# Designing a minibinder for the Rpn7 PCI domain

The target was the PCI domain of the 26S proteasome regulatory subunit Rpn7 from *Schizosaccharomyces pombe*.

Target sequence: NFSGAADLLLDCMSTFSSTELLPYYDVVRYAVISGAISLDRVDVKTKIVDSPEVLAVLPQNESMSSLEACINSLYLCDYSGFFRTLADVEVNHLKCDQFLVAHYRYYVREMRRRAYAQLLESYRALSIDSMAASFGVSVDYIDRDLASFIPDNKLNCVIDRVNGVVFTNRPDE

Starting binder: GFQAVIDEAVRLGREKKPFEAKALIAAAEKELGLTASQIAQVLRAYFAAHLGPNDPEDDDPLGLSYAERRKKDLDEHGNN

Predicted starting complex, target first:
């Protein structure tokens, strides 16, 4: 849903000279929000985390500190920091935005899915206790949240509740 | 005019055509000499239209936002 918007906004960021600060800050903010949910890890690094255009705006504006921290936390695999700052992004950048308010539930849910998918790429099996510790939430939270993604094939994993383990579906054979 | 560019950006956003929106902006900048502020307005119009109305997957049956649900979880399981 955000992918095409991210492509356009990211392409257009480099064409601005920063001559009109407030409208440009909105373009950068929307580009980062859209890119974070749609770009793969390599593109997040090059187009957002290391982007000169983003670095000229996000670190220089305290109003954007939660957005910056959220993106960096996910990129650095700091999942507890990511969950904490994602809550801040929801409040500070999504629910209060005239365009994003209609989409904030989808956005935050998909960002959680991407973090789960990113973590689970490293394991064939991971205990739910370890996963909950990584994200800084309860086991009950992780269990419910994962269960909401699995029926729709949004995550490739299976929950073994008897043993408290998440198995990934890795077809090596 | 400028309003016509805005209207076209909205149409292209609804149709999810970012390459055509990029071409629209490039052509309009050449023909109309759009300022950076005007280009940003065109981009915002495209962005809003591209996103469209609510996604059905956005609904929470309990009405709680993510921040509210996380805070509730921390209050119940991780005392401050």
């Amino acid at each position: 849903n955000f992918s095409g918007a991210a492509d356009l906004l990211l392409d257009c960021m480099s064409t601005f000279s920063s001559t009109e600060l407030l409208p440009y800050y909105d373009v950068v903010r929307y580009a980062v929000i859209s890119g974070a949910i749609s770009l793969d890890r390599v593109d997040v690094k090059t187009k957002i985390v290391d982007s000169p255009e983003v670095l000229a705006v996000l670190p220089q504006n305290e109003s954007m500190s939660s957005l910056e921290a959220c993106i960096n936390s996910l990129y650095l695999c700091d999942y507890s920091g990511f969950f904490r700052t994602l809550a801040d992004v929801e409040v500070n950048h999504l629910k209060c935005d005239q365009f994003l308010v209609a989409h904030y539930r989808y956005y935050v849910r998909e960002m959680r899915r991407r973090a789960y998918a990113q973590l689970l790429e490293s394991y064939r099996a991971l205990s739910i206790d370890s996963m909950a510790a990584s994200f800084g939430v309860s086991v009950d939270y992780i269990d419910r949240d994962l269960a909401s993604f699995i029926p729709d094939n949004k995550l490739n994993c299976v929950i073994d509740r008897v043993n408290g383990v998440v198995f990934t579906n890795r077809p090596d054979e | 005019g400028f309003q016509a560019v805005i209207d076209e950006a909205v149409r292209l956003g609804r149709e999810k055509k970012p390459f055509e929106a990029k071409a629209l902006i490039a052509a309009a900048e050449k023909e109309l000499g759009l300022t950076a502020s005007q280009i940003a307005q065109v981009l915002r119009a495209y962005f809003a239209a591209h996103l469209g109305p609510n996604d059905p997957e956005d609904d929470d049956p309990l009405g709680l936002s993510y921040a509210e649900r996380r805070k509730k979880d921390l209050d119940e399981h991780g005392n401050n």

All structures and binding outcomes here were computed, not measured.

## Helix 3 and its neighbors

The first mutant combined K30R, Y46F and H50F. Binder K30 had no steady contact, Y46 touched target L8, and H50 lay against target G4 and A5 while hydrogen-bonding to the N1 backbone. With these mutations in place, the target was predicted to be engaged far better, and the mutant became the current lead. R30 remained free, F46 packed on target A5 and L8, and F50 on target N1, F2 and A5. Less polar rings may have suited this patch, although no mutation was tested alone.

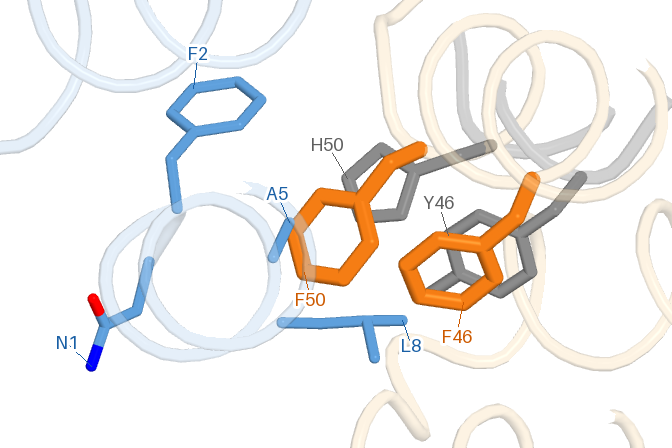
H50F and Y46F beside target N1, F2, A5 and L8, with old side chains gray, new ones orange and target residues blue. In every panel, a dashed line is a polar contact in that particular model; the text counts only contacts that most of the models share.

F47Y, E68L and L74M came next. Binder F47 rested among target L9, Y30, I33, S34 and L100, whereas E68 and L74 only grazed target K95 and G136, respectively. Modeling suggested that the trio greatly loosened binding relative to the current lead. No reliable pose emerged. Burying a hydroxyl at position 47 may have been costly, but the other mutations could also have contributed.

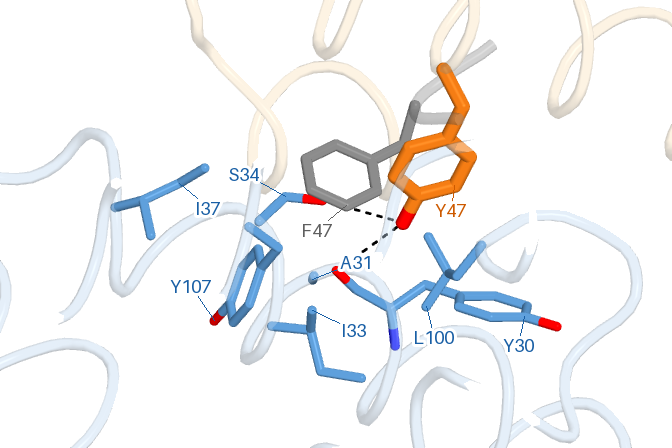
F47Y with target Y30, I33, S34 and L100.

## The entrance to helix 4

S65H replaced a binder serine that hydrogen-bonded to target E90. As a result, much predicted affinity was lost. H65 touched target K95 and hydrogen-bonded to target Y104, but the E90 bond was gone. A small hydroxyl group probably fitted beside that carboxylate better than a ring.

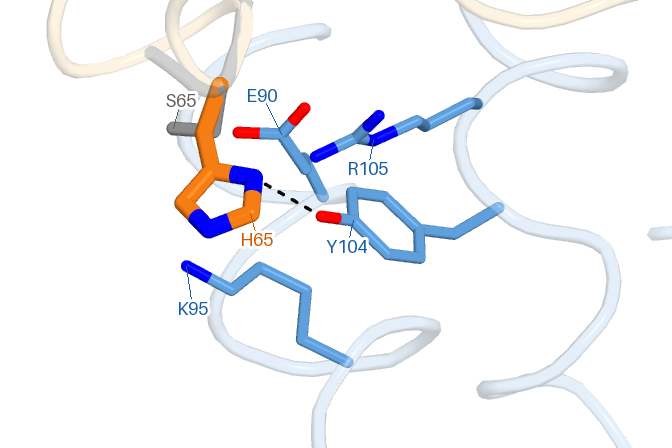
S65H with target E90, K95, Y104 and R105.

Y66K altered a binder tyrosine that packed against target F83, L86, A87, V108 and R112 and hydrogen-bonded to the F83 backbone and to E90. The current lead was expected to remain by far the better binder. The mutant could not be placed with confidence. Lysine presumably filled this largely nonpolar pocket poorly and brought positive charge near target R112.

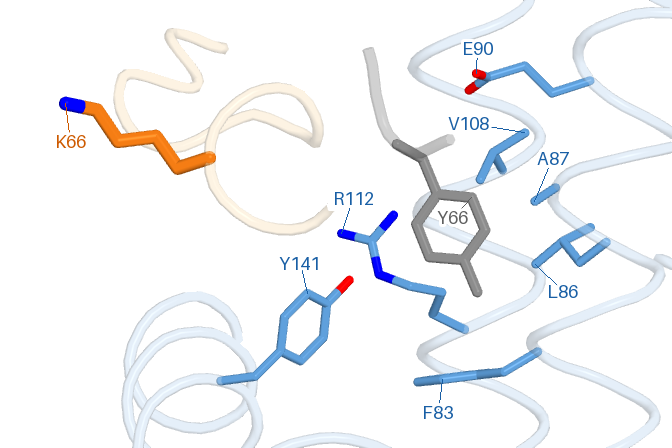
Y66K laid onto the earlier pose, with target F83, L86, A87 and R112.

## Helix 3 and the following loop

A48N changed a binder alanine that touched target F99 and hydrogen-bonded through its backbone to target H103. The prediction marked it as probably a better binder, and it became the current lead. N48 hydrogen-bonded to target H103, and the pose shifted: binder P18 moved from target G4 to S34, and binder F19 gained target A31 and K47. The benefit may have come from the amide, the new seating or both.

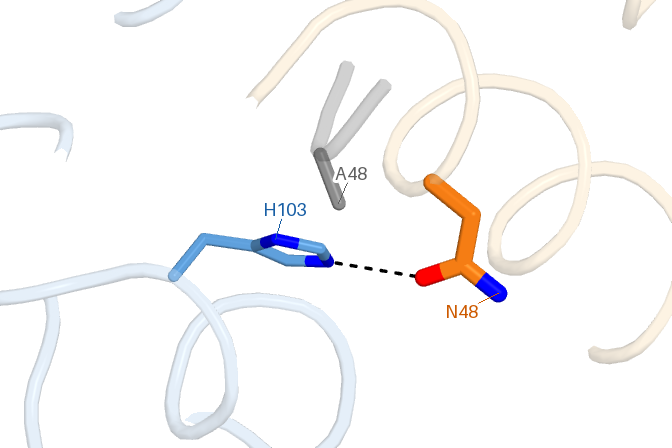
A48N beside target H103, with the old binder laid onto the new pose.

D60Y affected a loop residue with no steady target contact. The mutant was predicted to engage the target about as well as the current lead and was not kept. Y60 also found no partner, and a backbone hydrogen bond from binder L64 to target R105 disappeared at little apparent cost.

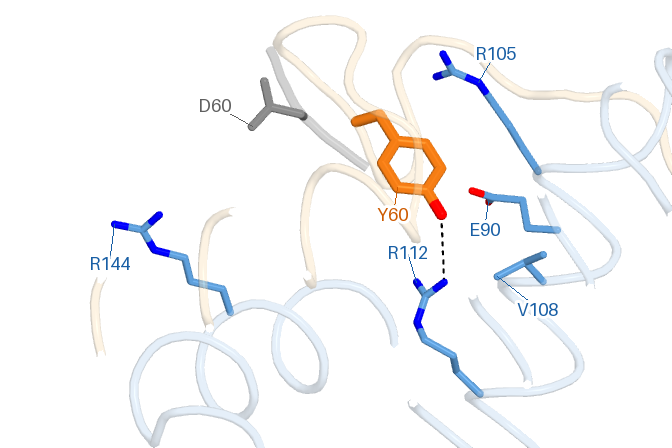
D60Y with target R105, R109's neighbor V108, R112 and R144.

I39T changed another binder residue lacking a steady partner. The modeled complex suggested essentially unchanged binding, so the current lead stood. T39 made no lasting contact either, which probably explained the tolerance.

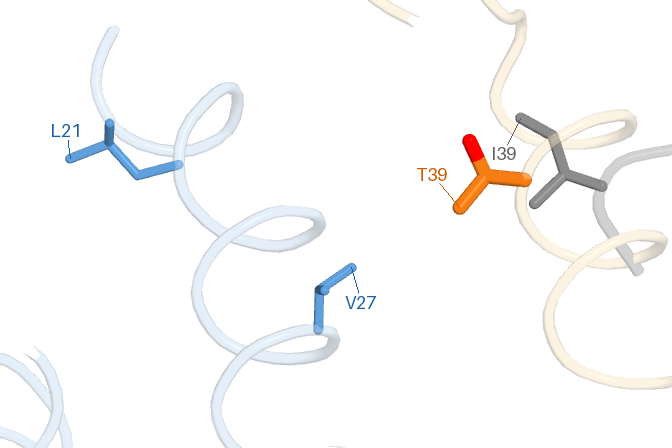
I39T with target L21 and V27.

L64E replaced the leucine whose backbone hydrogen-bonded to target R105. Computed affinity fell sharply. E64 had no steady contact, the pose shifted, and binder N54 lost hydrogen bonds to the backbone of target V101, A102 and Y104. New salt bridges from binder D60 to target R109 and R112 did not compensate. Leucine may have helped to shape the loop.

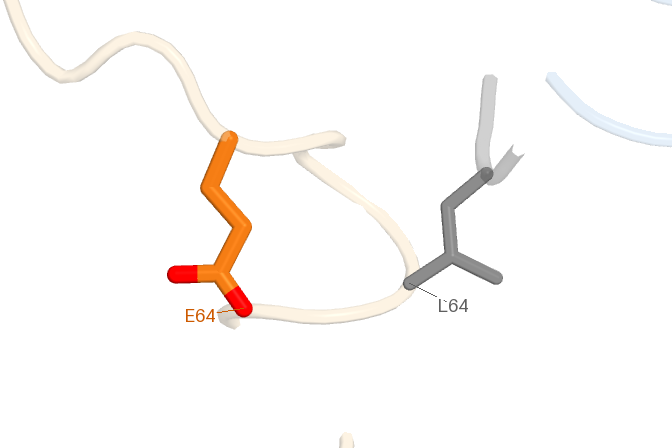
L64E, with the old binder laid onto the new pose.

## Helix 2, helix 3 and the loops

A26V enlarged a helix 2 alanine that had no steady target contact. The mutant was expected to outperform the current lead, and took its place. V26 packed on target Y24, and binder N54 gained contact with target A102. The extra methyl groups probably bridged a gap to the aromatic ring.

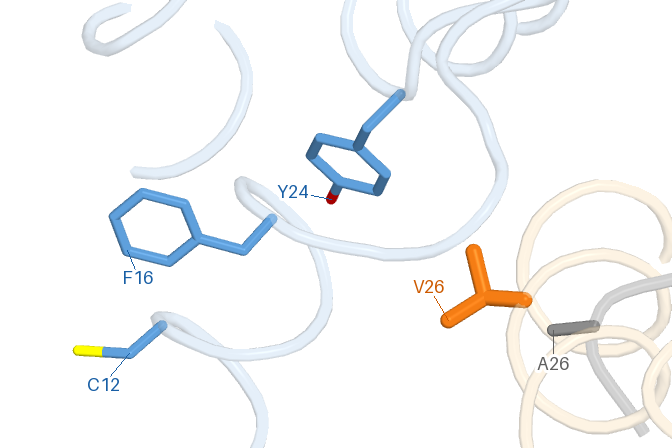
A26V with target C12, F16 and Y24.

I39F, F50Q and N80S were introduced together. Binder I39 now touched target L22, F50 packed on target S34, I37 and S38, and N80 brushed target V137. The model classed this mutant as probably a much worse binder. F39 met target F16, Q50 only skimmed target N1, G4 and A5, and S80 had no lasting partner. Loss of the ring at position 50 was a plausible cause, though this mutant could not isolate it.

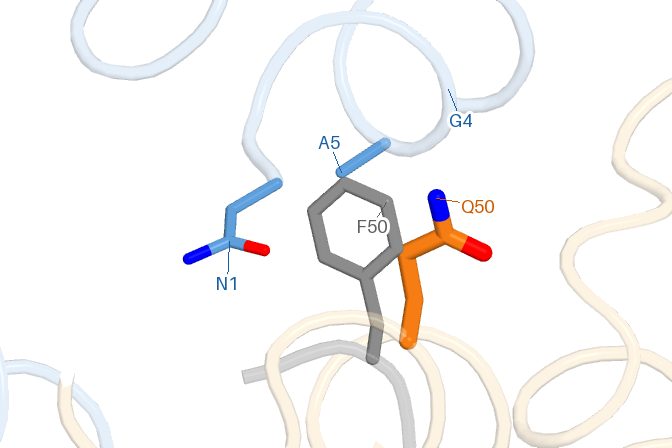
F50Q with target N1, G4 and A5, the old binder laid onto the new pose.

P61K replaced a loop proline in faint contact with target R144. With lysine in place, predicted engagement was about equal to that of the current lead, which was retained. K61 had no steady contact, suggesting that this position contributed little.

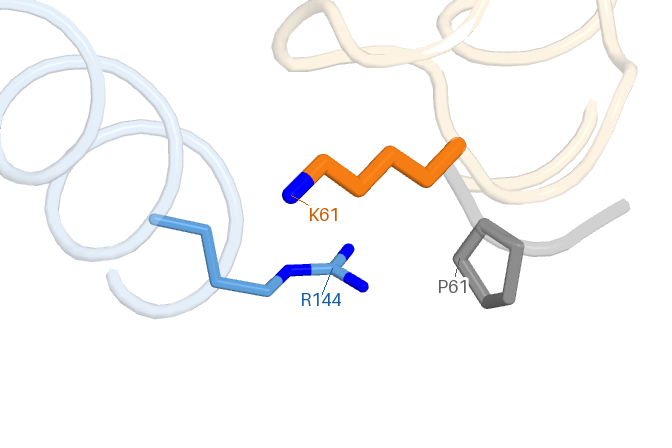
P61K beside target R144.

F46R, F47W and F50W changed three binder phenylalanines. F46 touched target S34, F47 lay on target Y30, F99 and L100, and F50 covered target S34, I37 and S38. Modeling indicated much looser binding than for the current lead. R46 lost contact, although both tryptophans still packed on the target. Binder P18 and F19 lost contacts with target S34, A31 and K47. Added bulk or charge may have displaced helix 2, but the effects were inseparable.

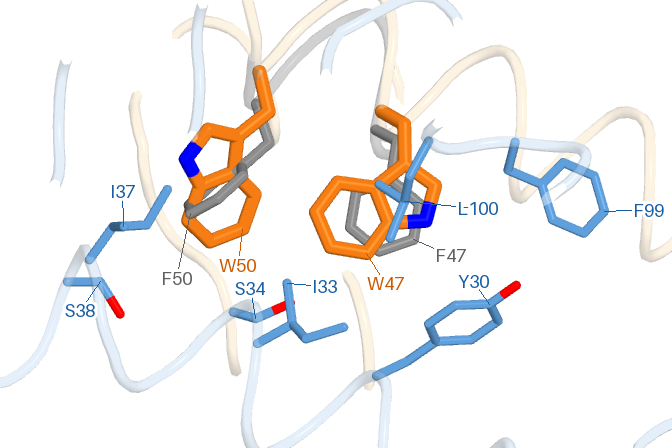
F47W and F50W with target Y30, S34, I37, F99 and L100.

## The central loop and its flanking helices

E57D shortened an acidic binder residue with no steady partner. Predicted affinity was neither appreciably gained nor lost, and the mutation was set aside. D57 touched target R109, apparently too lightly to matter.

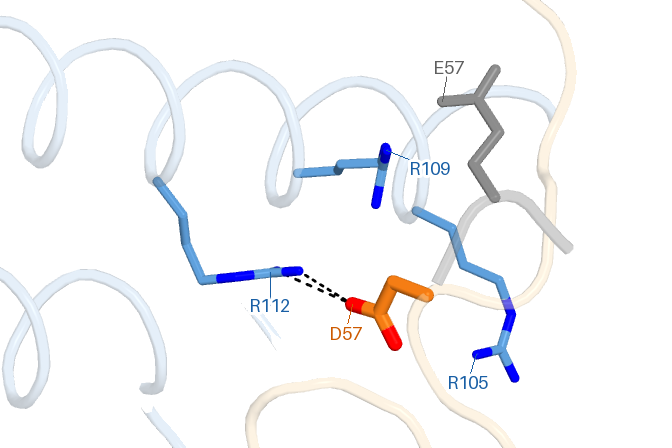
E57D with target R105, R109 and R112, the old binder laid onto the new pose.

E29V replaced a helix 2 glutamate that had no lasting target contact. The mutant was expected roughly to match the current lead and was not adopted. V29 packed on target F16, while binder N48 and G52 lost hydrogen bonds to target H103, and N54 lost one to target V101. Gains and losses may have canceled.

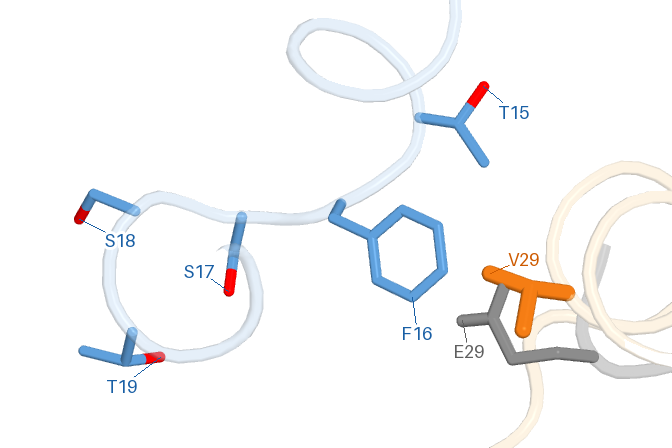
E29V with target T15, F16 and S17.

L64F put a ring on the binder residue whose backbone bonded to target R105. It was predicted to be a far worse binder than the current lead. F64 made no steady contact, the pose shifted, and binder N54 again lost bonds to target V101 and A102. Since both charged and aromatic replacements fared badly, the loop probably depended on leucine's particular shape.

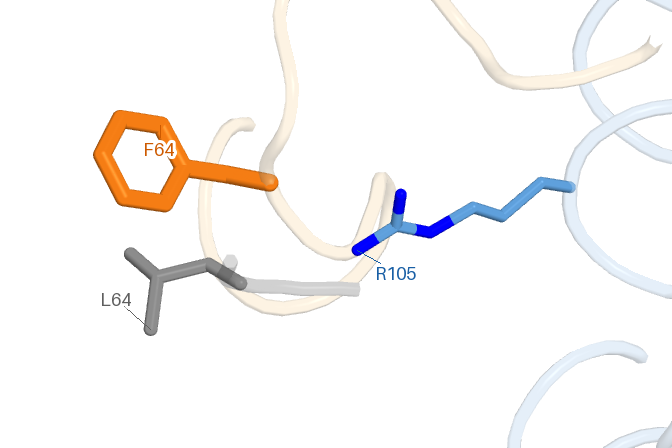
L64F beside target R105.

F50Q alone replaced the binder ring lying on target S34, I37 and S38. With glutamine there, predicted engagement was far worse than for the current lead. Q50 touched only target G4, and binder A40 and L43 lost contact with target F99. This mutation was thus enough to cause a large loss, probably because a flexible amide could not reproduce the ring's nonpolar packing.

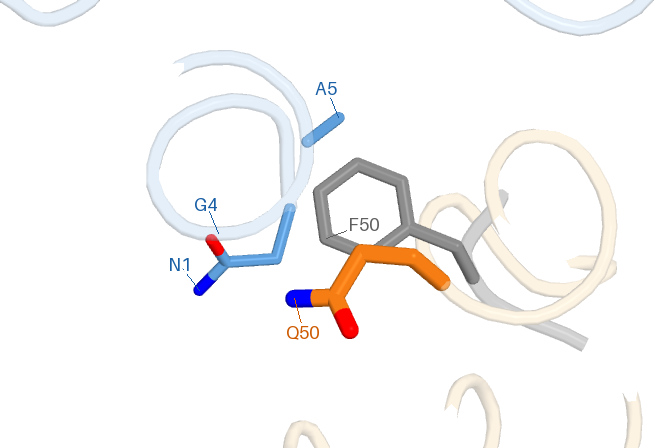
F50Q with target N1, G4 and A5, the old binder laid onto the new pose.

## What the target wants from a binder

The best design carried A26V, K30R, Y46F, A48N and H50F. Its interface was modeled with confidence, and it was predicted to bind far better than the starting design.

Final binder: GFQAVIDEAVRLGREKKPFEAKALIVAAERELGLTASQIAQVLRAFFNAFLGPNDPEDDDPLGLSYAERRKKDLDEHGNN

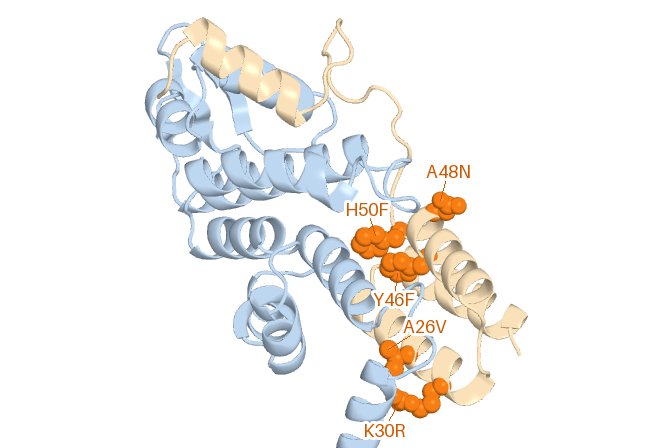
The final complex, with the target pale blue, the binder pale orange and the mutated side chains as orange spheres.

The predictions favored aromatic anchors at binder position 66, in the pocket around target F83, L86 and V108, and position 50, against target S34, I37 and S38. Phenylalanine also appeared to suit binder positions 46 and 47, although these were only changed in combination. Valine at binder position 26 added nonpolar packing on target Y24.

Among polar residues, the predictions favored binder N48 beside target H103 and the small S65 beside target E90. Binder N54, never mutated, hydrogen-bonded along the target backbone from V101 to R105, in a loop that seemed to need leucine at position 64.

The mutations to avoid were those that replaced an anchor with a flexible polar chain, put a ring at binder position 65 or exchanged L64. Single mutations at binder positions 29, 39, 57, 60 and 61 made little predicted difference, even when they added a contact.